The target is HypA, a nickel metallochaperone for hydrogenase maturation, from an unclassified member of the Bacillota. The sequence used here may be a single domain of the protein.

Target sequence: MHDTFLFENIKKEVFAICEKIEIKKLTKMNVSVYEDSHVNEETLYHCLKETNNPLIGQWTKVEVEYNNPERLTAIINQVEGESFETSI

The binder is a nanobody (VHH) of 120 residues.

Starting design: QVKLQQSGGGLVQPGGSLRLSCAASESILRTDILGWYRQAPGNQRELVATITGGGTTNYADSVKGRFTISRDNAKNTVYLQMNNLEPGDTAVYYCNLERLLGPGFVAAYWGQGTQVTVSS

Predicted structure:
Amino acid sequence: MHDTFLFENIKKEVFAICEKIEIKKLTKMNVSVYEDSHVNEETLYHCLKETNNPLIGQWTKVEVEYNNPERLTAIINQVEGESFETSI
Amino acid sequence: QVKLQQSGGGLVQPGGSLRLSCAASESILRTDILGWYRQAPGNQRELVATITGGGTTNYADSVKGRFTISRDNAKNTVYLQMNNLEPGDTAVYYCNLERLLGPGFVAAYWGQGTQVTVSS
């Protein structure tokens, strides 16, 4: 129950970031959550994959760190992925 | 990979000033784009300022003339000088580094967030 907000927070933030920087395939993400969270690499991947968003697929690597004291929000440390355009 | 460590922030009265700092764990590359974003409760994260390696800056309309972004590549640090603060500037501020990893591949990194509260 408590982790429902955390999963939704991570999902919302990751998709917003990918839209802003125009990532079409998310290849890696790294998030920080609280120590005893049920959020882990497997559960988060499944949560993201269930959205059927083409950003998420077999290419997506999810990393989770347990060093955030806040239980209801996550820190998105990093995303990387394939983009439509090269920055100059 | 790149970790961004933020410092600064706090509680300040309207009209006051604060300086935010953000140190990168690795060298900041000339092609990196550095920035500051902020997020108030219930809102989406919004862009505040960006600076390129060539020194070109961009600011949100709401902060133009009051905020200044700068970078010190020798110290691997980006700064946000905030002057004439208003209650509407109250938010968690996040530093950001955007890096080109190769043709068609990008990464973005964020710091842990720093609370800025402007109240009388």

Residues are numbered sequentially along each chain, not by an antibody scheme. All structures and changes in binding described here are computational predictions, and none has been confirmed by measurement.

The site pairs a strand, running from target I75 to S83, with a helix bearing target E13, I17, K20 and I21. The binder's CDR3 lies along the strand, and binder G104, V106, A108 and W110 form backbone hydrogen bonds with target S83, G81, V79 and N77, respectively. In the framework, binder R45 and K3 form salt bridges with target E13 and E65.

## Round 1: L100Y

Binder L100, in CDR3, only grazes target S87. L100Y yields a binder predicted to grip the target less firmly than the starting design.

The tyrosine finds no lasting partner on the target. Its larger ring may be awkward for the loop to accommodate, but the contacts do not explain the loss.

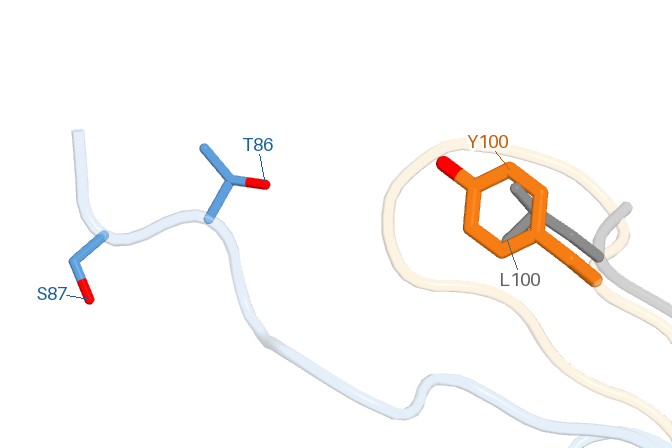
L100Y near target T86 and S87, with the old side chain in gray, the new one in orange and target residues in blue. Each close-up shows one of several predicted models, with close polar atoms joined by dashes; the text goes by what most predictions agree on, which may be fewer bonds.

## Round 2: A108L

Binder A108 holds target V79 through a backbone hydrogen bond. The A108L variant is predicted to bind worse than the starting design.

Leucine keeps that bond and reaches target I21, but binder Y37 loses its packing against target K20, and binder V106 loses its packing against S83. The extra bulk probably shifts the binder enough to cost more than the new hydrophobic contact returns.

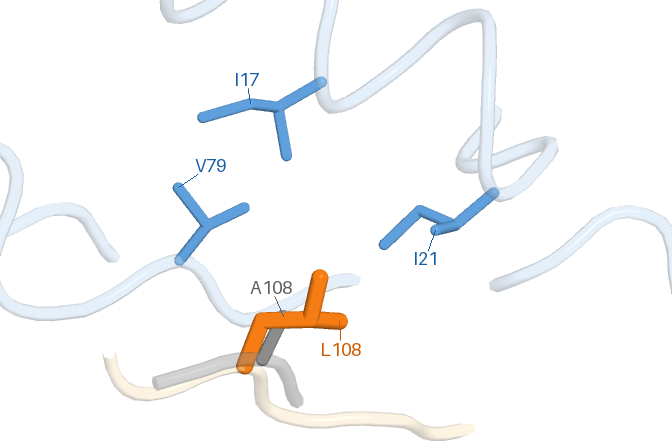
A108L with target I17, I21 and V79.

## Round 3: Y109I

Binder Y109, in CDR3, rests against target Q78. With Y109I, predicted binding moves downward.

Isoleucine still touches Q78, and binder Q1 gains a hydrogen bond to the same residue, so the contacts offer no clear cause. A branched aliphatic group may suit this polar neighbor less well than tyrosine does.

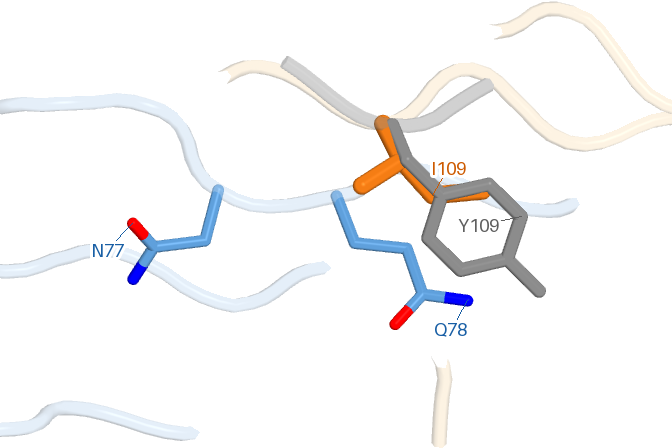
Y109I beside target N77 and Q78.

## Round 4: L100M

This mutation puts flexible methionine in place of binder L100, which brushes target S87. The L100M variant is about the same as the starting design in predicted binding, and is not carried forward.

Methionine makes no persistent target contact. Elsewhere, binder Q1 bonds to target Q78, binder E98 meets I21 and binder W110 meets I76, with no clear net benefit. Position 100 seems to contribute little directly, tolerating a side chain near leucine's size better than a ring.

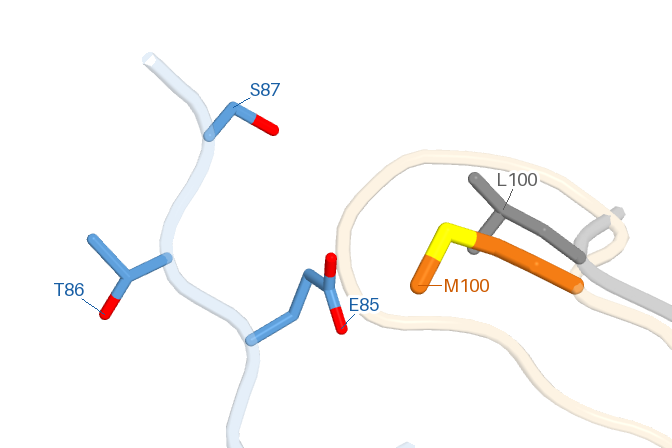
L100M near target E85, T86 and S87.

## Round 5: L101H

Binder L101, in CDR3, lies against target E80. Against the starting design, L101H likely loses on predicted binding.

Histidine does not stay in contact with the target. A glutamate has a nonpolar stem as well as a charged tip, and leucine probably covers that stem better than the more polar ring can.

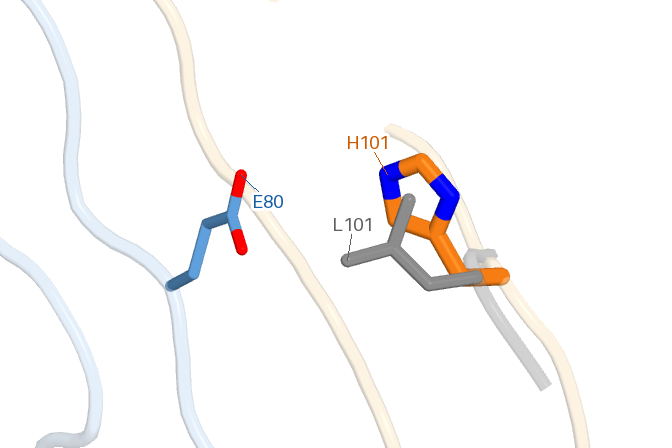
L101H beside target E80.

## Round 6: A108I

Isoleucine replaces binder A108, the backbone partner of target V79. A108I yields a binder predicted to grip the target far less firmly than the starting design.

No reliable bound arrangement emerges, so new contacts cannot be assigned. Isoleucine branches right next to the backbone, which may crowd the paired strands even more than leucine does.

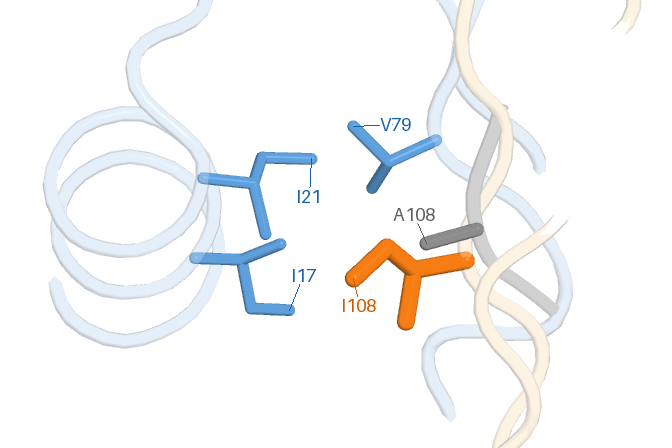
A108I with target I17, I21 and V79.

## Round 7: Y109F

Y109F removes only the hydroxyl from the binder tyrosine that leans on target Q78. The variant is predicted to bind far worse than the starting design.

The complex cannot be modelled with confidence. Both replacements at 109 lack the hydroxyl, which suggests that it matters. Yet the starting tyrosine shows no hydrogen bond to the target, and it is unclear why phenylalanine fares worse than isoleucine.

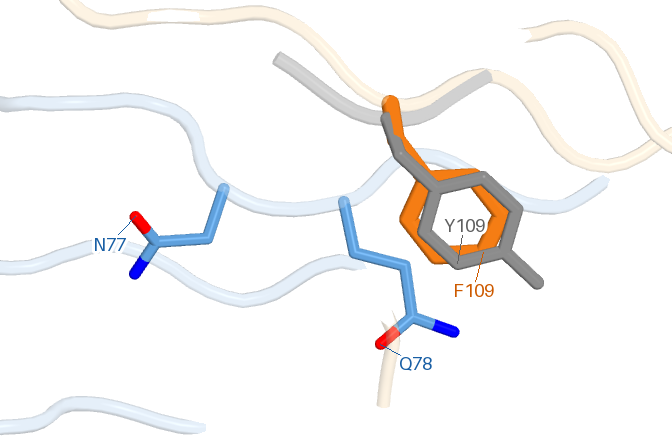
Y109F beside target N77 and Q78.

## Round 8: A108F

A108F places an aromatic ring on the binder residue whose backbone pairs with target V79. Predicted binding falls steeply from that of the starting design.

The variant has no trustworthy placement on the target. Leucine, isoleucine and phenylalanine all lose here, which points to limited room beneath this position, however hydrophobic the surroundings.

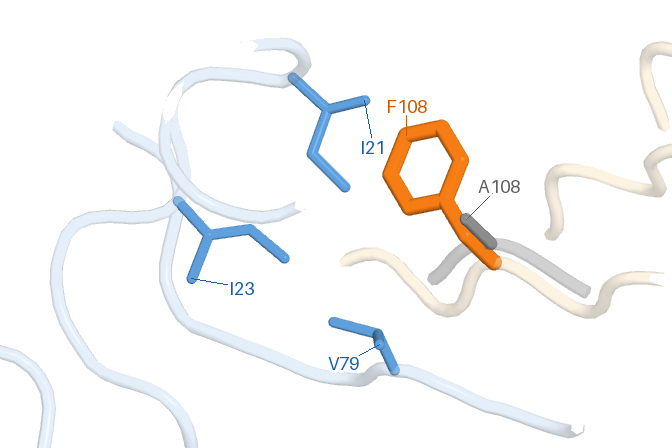
A108F with target I21, I23 and V79.

## Round 9: A107T

Binder A107, in CDR3, sits against target E80. The A107T variant is a stronger predicted binder than the starting design, and becomes the best design so far.

Threonine keeps the packing and adds hydrogen bonds to target Q78, E80 and the backbone of V79. The framework also engages the helix further: binder Q39 bonds to target E13, Q44 touches A16 and R45 touches I17. Side chains alternate sides along a strand, so position 107 faces polar Q78 and E80, where a small hydroxyl-bearing residue plausibly finds ready partners.

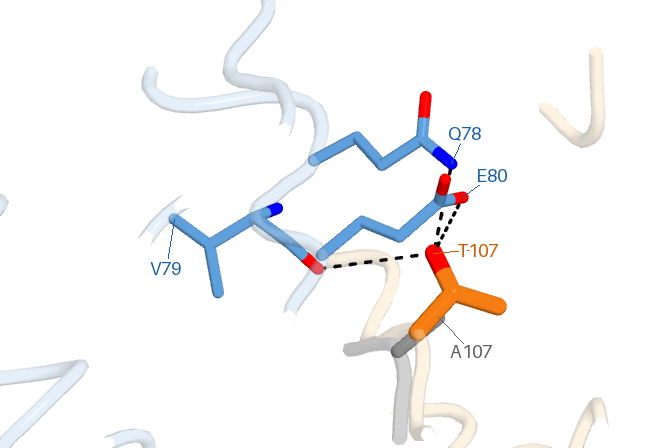
A107T with target Q78, V79 and E80.

## Round 10: L101N and F105T

Binder L101 contacts target E80, while binder F105, also in CDR3, spreads across T27, E80, G81 and E82. Against the best design so far, L101N with F105T likely loses by a wide margin in predicted binding.

N101 scarcely reaches E80, and T105 retains only E80 from the ring's footprint. Binder T107 gains packing with target Q78, but binder Q44, R45 and V106 lose theirs with A16, I17 and I23. Smaller polar side chains probably leave too much of the strand uncovered, though the two mutations cannot be judged separately.

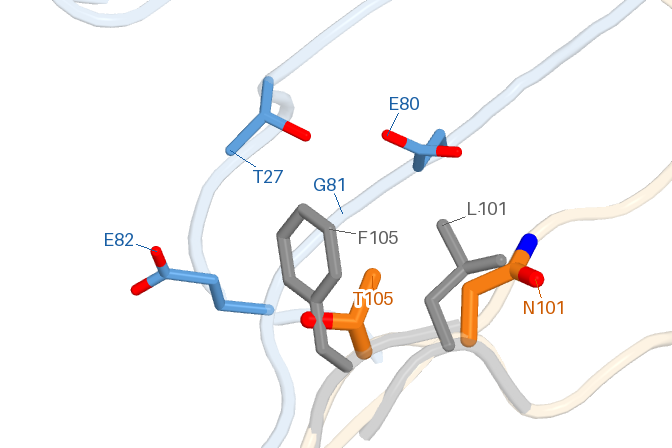
F105T and L101N with target T27, E80, G81 and E82.

## Round 11: T107I

Binder T107 hydrogen-bonds to target Q78, E80 and the V79 backbone. T107I yields a binder predicted to hold the target far less firmly than the best design so far.

No dependable pose is found. Isoleucine keeps threonine's branching but trades the hydroxyl for more hydrocarbon, so it probably brings bulk between two polar residues with no way to bond to them.

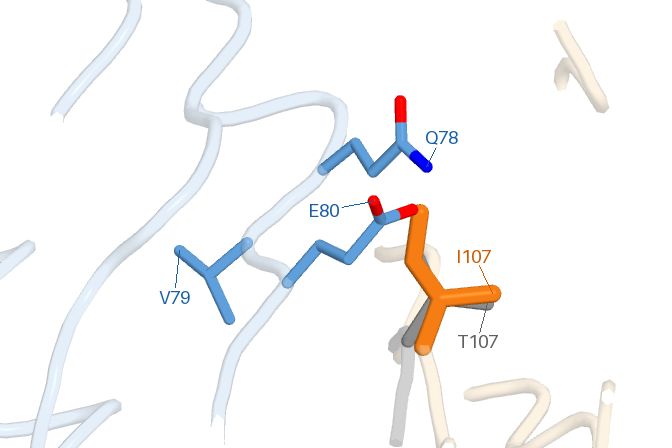
T107I, laid onto the earlier design's pose, with target Q78, V79 and E80.

## Round 12: I33M and V106R

Binder I33, in CDR1, has no regular target contact. Binder V106 nestles against target I23 and S83 and pairs with the G81 backbone. The variant carrying I33M and V106R is predicted to bind far worse than the best design so far.

Its position on the target is uncertain. A long, charged arginine beside hydrophobic I23 is the more obvious suspect, but I33M could also disturb the binder's own structure.

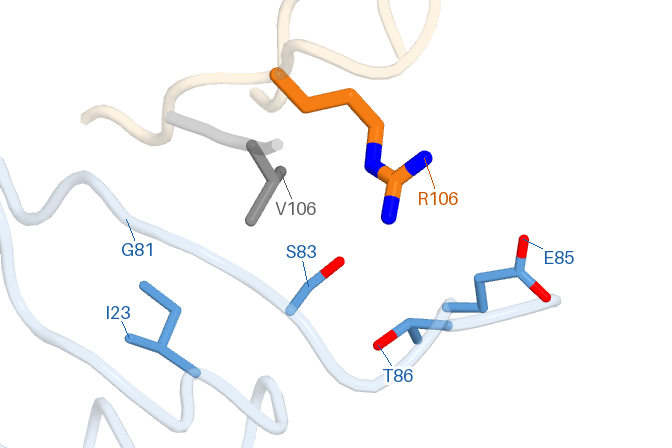
V106R, laid onto the earlier design's pose, with target I23, G81, S83, E85 and T86.

## Round 13: G104S and F105Y

Binder G104 shares a backbone hydrogen bond with target S83, and binder F105 covers T27, E80, G81 and E82. With G104S and F105Y, predicted binding shows no clear movement, and the best design so far stands.

Serine preserves the backbone bond. Tyrosine keeps the ring's footprint and adds hydrogen bonds to T27 and E80, while binder V106 loses touch with S83. Gains and losses may cancel, or both mutations may be nearly neutral.

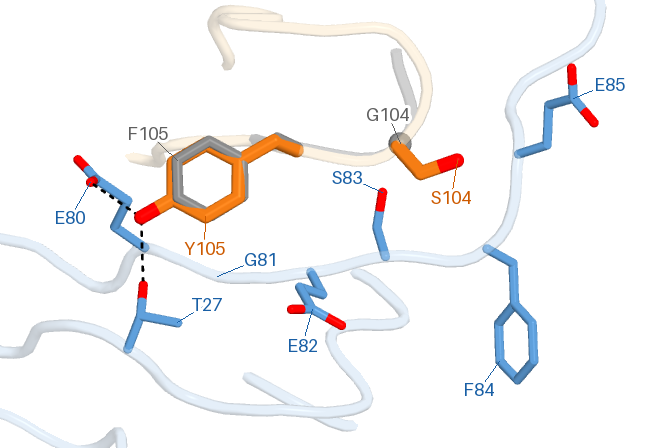
F105Y and G104S with target T27 and the stretch from E80 to E85.

## Round 14: F105Y and V106L

Binder F105 lies over target T27 and E80 through E82, and binder V106 contacts I23, S83 and the G81 backbone. The variant with F105Y and V106L is a stronger predicted binder than the best design so far, and both mutations join A107T.

Tyrosine again bonds to T27 and E80. Leucine keeps the G81 bond and the I23 contact, though not the packing with S83. Its longer side chain may fit I23 better, but neither mutation is tested alone, so the credit belongs to the pair.

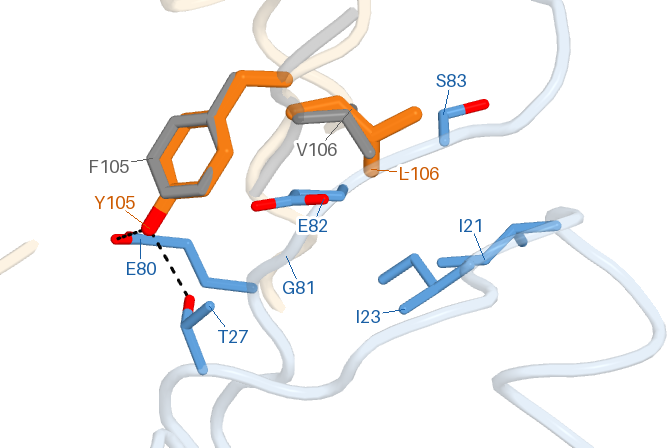
F105Y and V106L with target I21, I23, T27 and E80 through S83.

## Round 15: G104S and T107L

Binder G104 pairs with the backbone of target S83, and binder T107 bonds to Q78, V79 and E80. Against the best design so far, G104S with T107L likely loses heavily on predicted binding.

S104 keeps its backbone bond. L107 still touches E80 but forms none of threonine's hydrogen bonds, and binder Y109 loses a bond it has by now formed with target Q78. The result echoes T107I, so leucine is the likelier cause, although G104S may contribute.

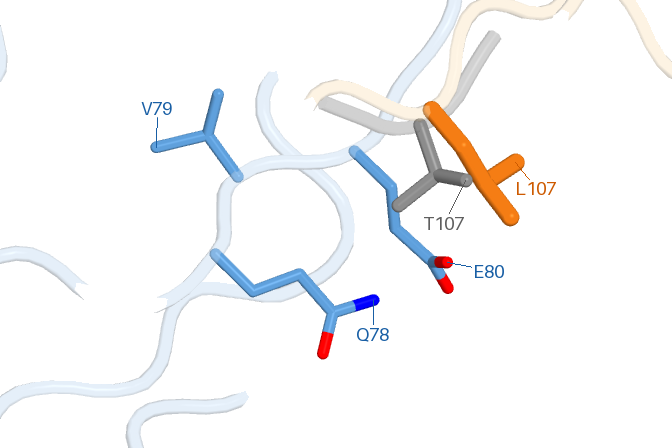
T107L with target Q78, V79 and E80.

## Round 16: A108S

Binder A108 meets the target through its backbone bond to V79. A108S yields a binder predicted to grip the target more firmly than the best design so far, and is kept.

Serine retains that bond and adds no new target contact, so the gain has no evident explanation at the interface. Its small size is consistent with the tight space inferred from the bulkier replacements.

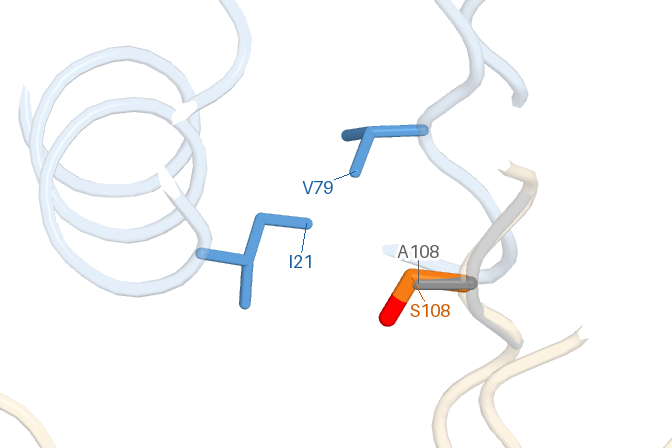
A108S with target I21 and V79.

## What the target wants

The best design overall carries F105Y, V106L, A107T and A108S, and is predicted to bind far better than the start, with a confidently modelled interface.

Final design: QVKLQQSGGGLVQPGGSLRLSCAASESILRTDILGWYRQAPGNQRELVATITGGGTTNYADSVKGRFTISRDNAKNTVYLQMNNLEPGDTAVYYCNLERLLGPGYLTSYWGQGTQVTVSS

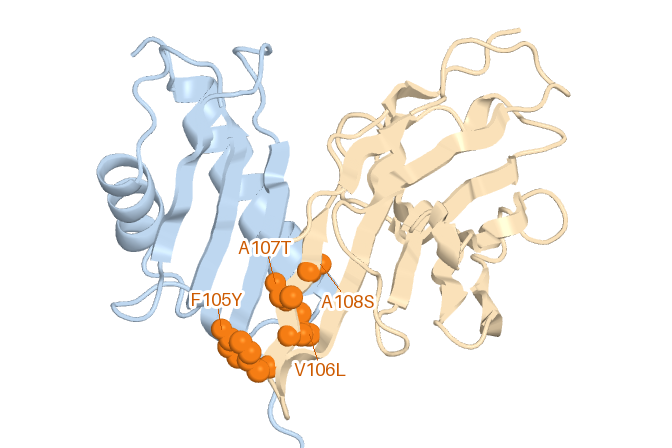
The whole final complex, with the target in pale blue, the binder in pale orange and the side chains that differ from the start as orange spheres.

The predictions favor a binder that pairs its backbone with the target strand at positions 104, 106, 108 and 110. Around that pairing, binder R45 and K3 retain their salt bridges to target E13 and E65, and binder Y37 and W110 cover K20 and I17, although these framework positions go untested.

Toward target I21, I23 and V79, the preferred side chains are a small one at binder position 108, best serine, and a medium hydrophobic one at 106. Toward polar T27, Q78 and E80, they are hydroxyl bearers: threonine at 107, tyrosine at 109 and tyrosine at 105, the last favored together with L106. Leucine at 101 supplies packing against E80.

The predictions discourage bulk at 108, large aliphatic residues at 107, replacing the tyrosine at 109, histidine at 101 and tyrosine at 100. On the weaker evidence of paired mutations, they also argue against arginine at 106 and small polar residues at 101 and 105.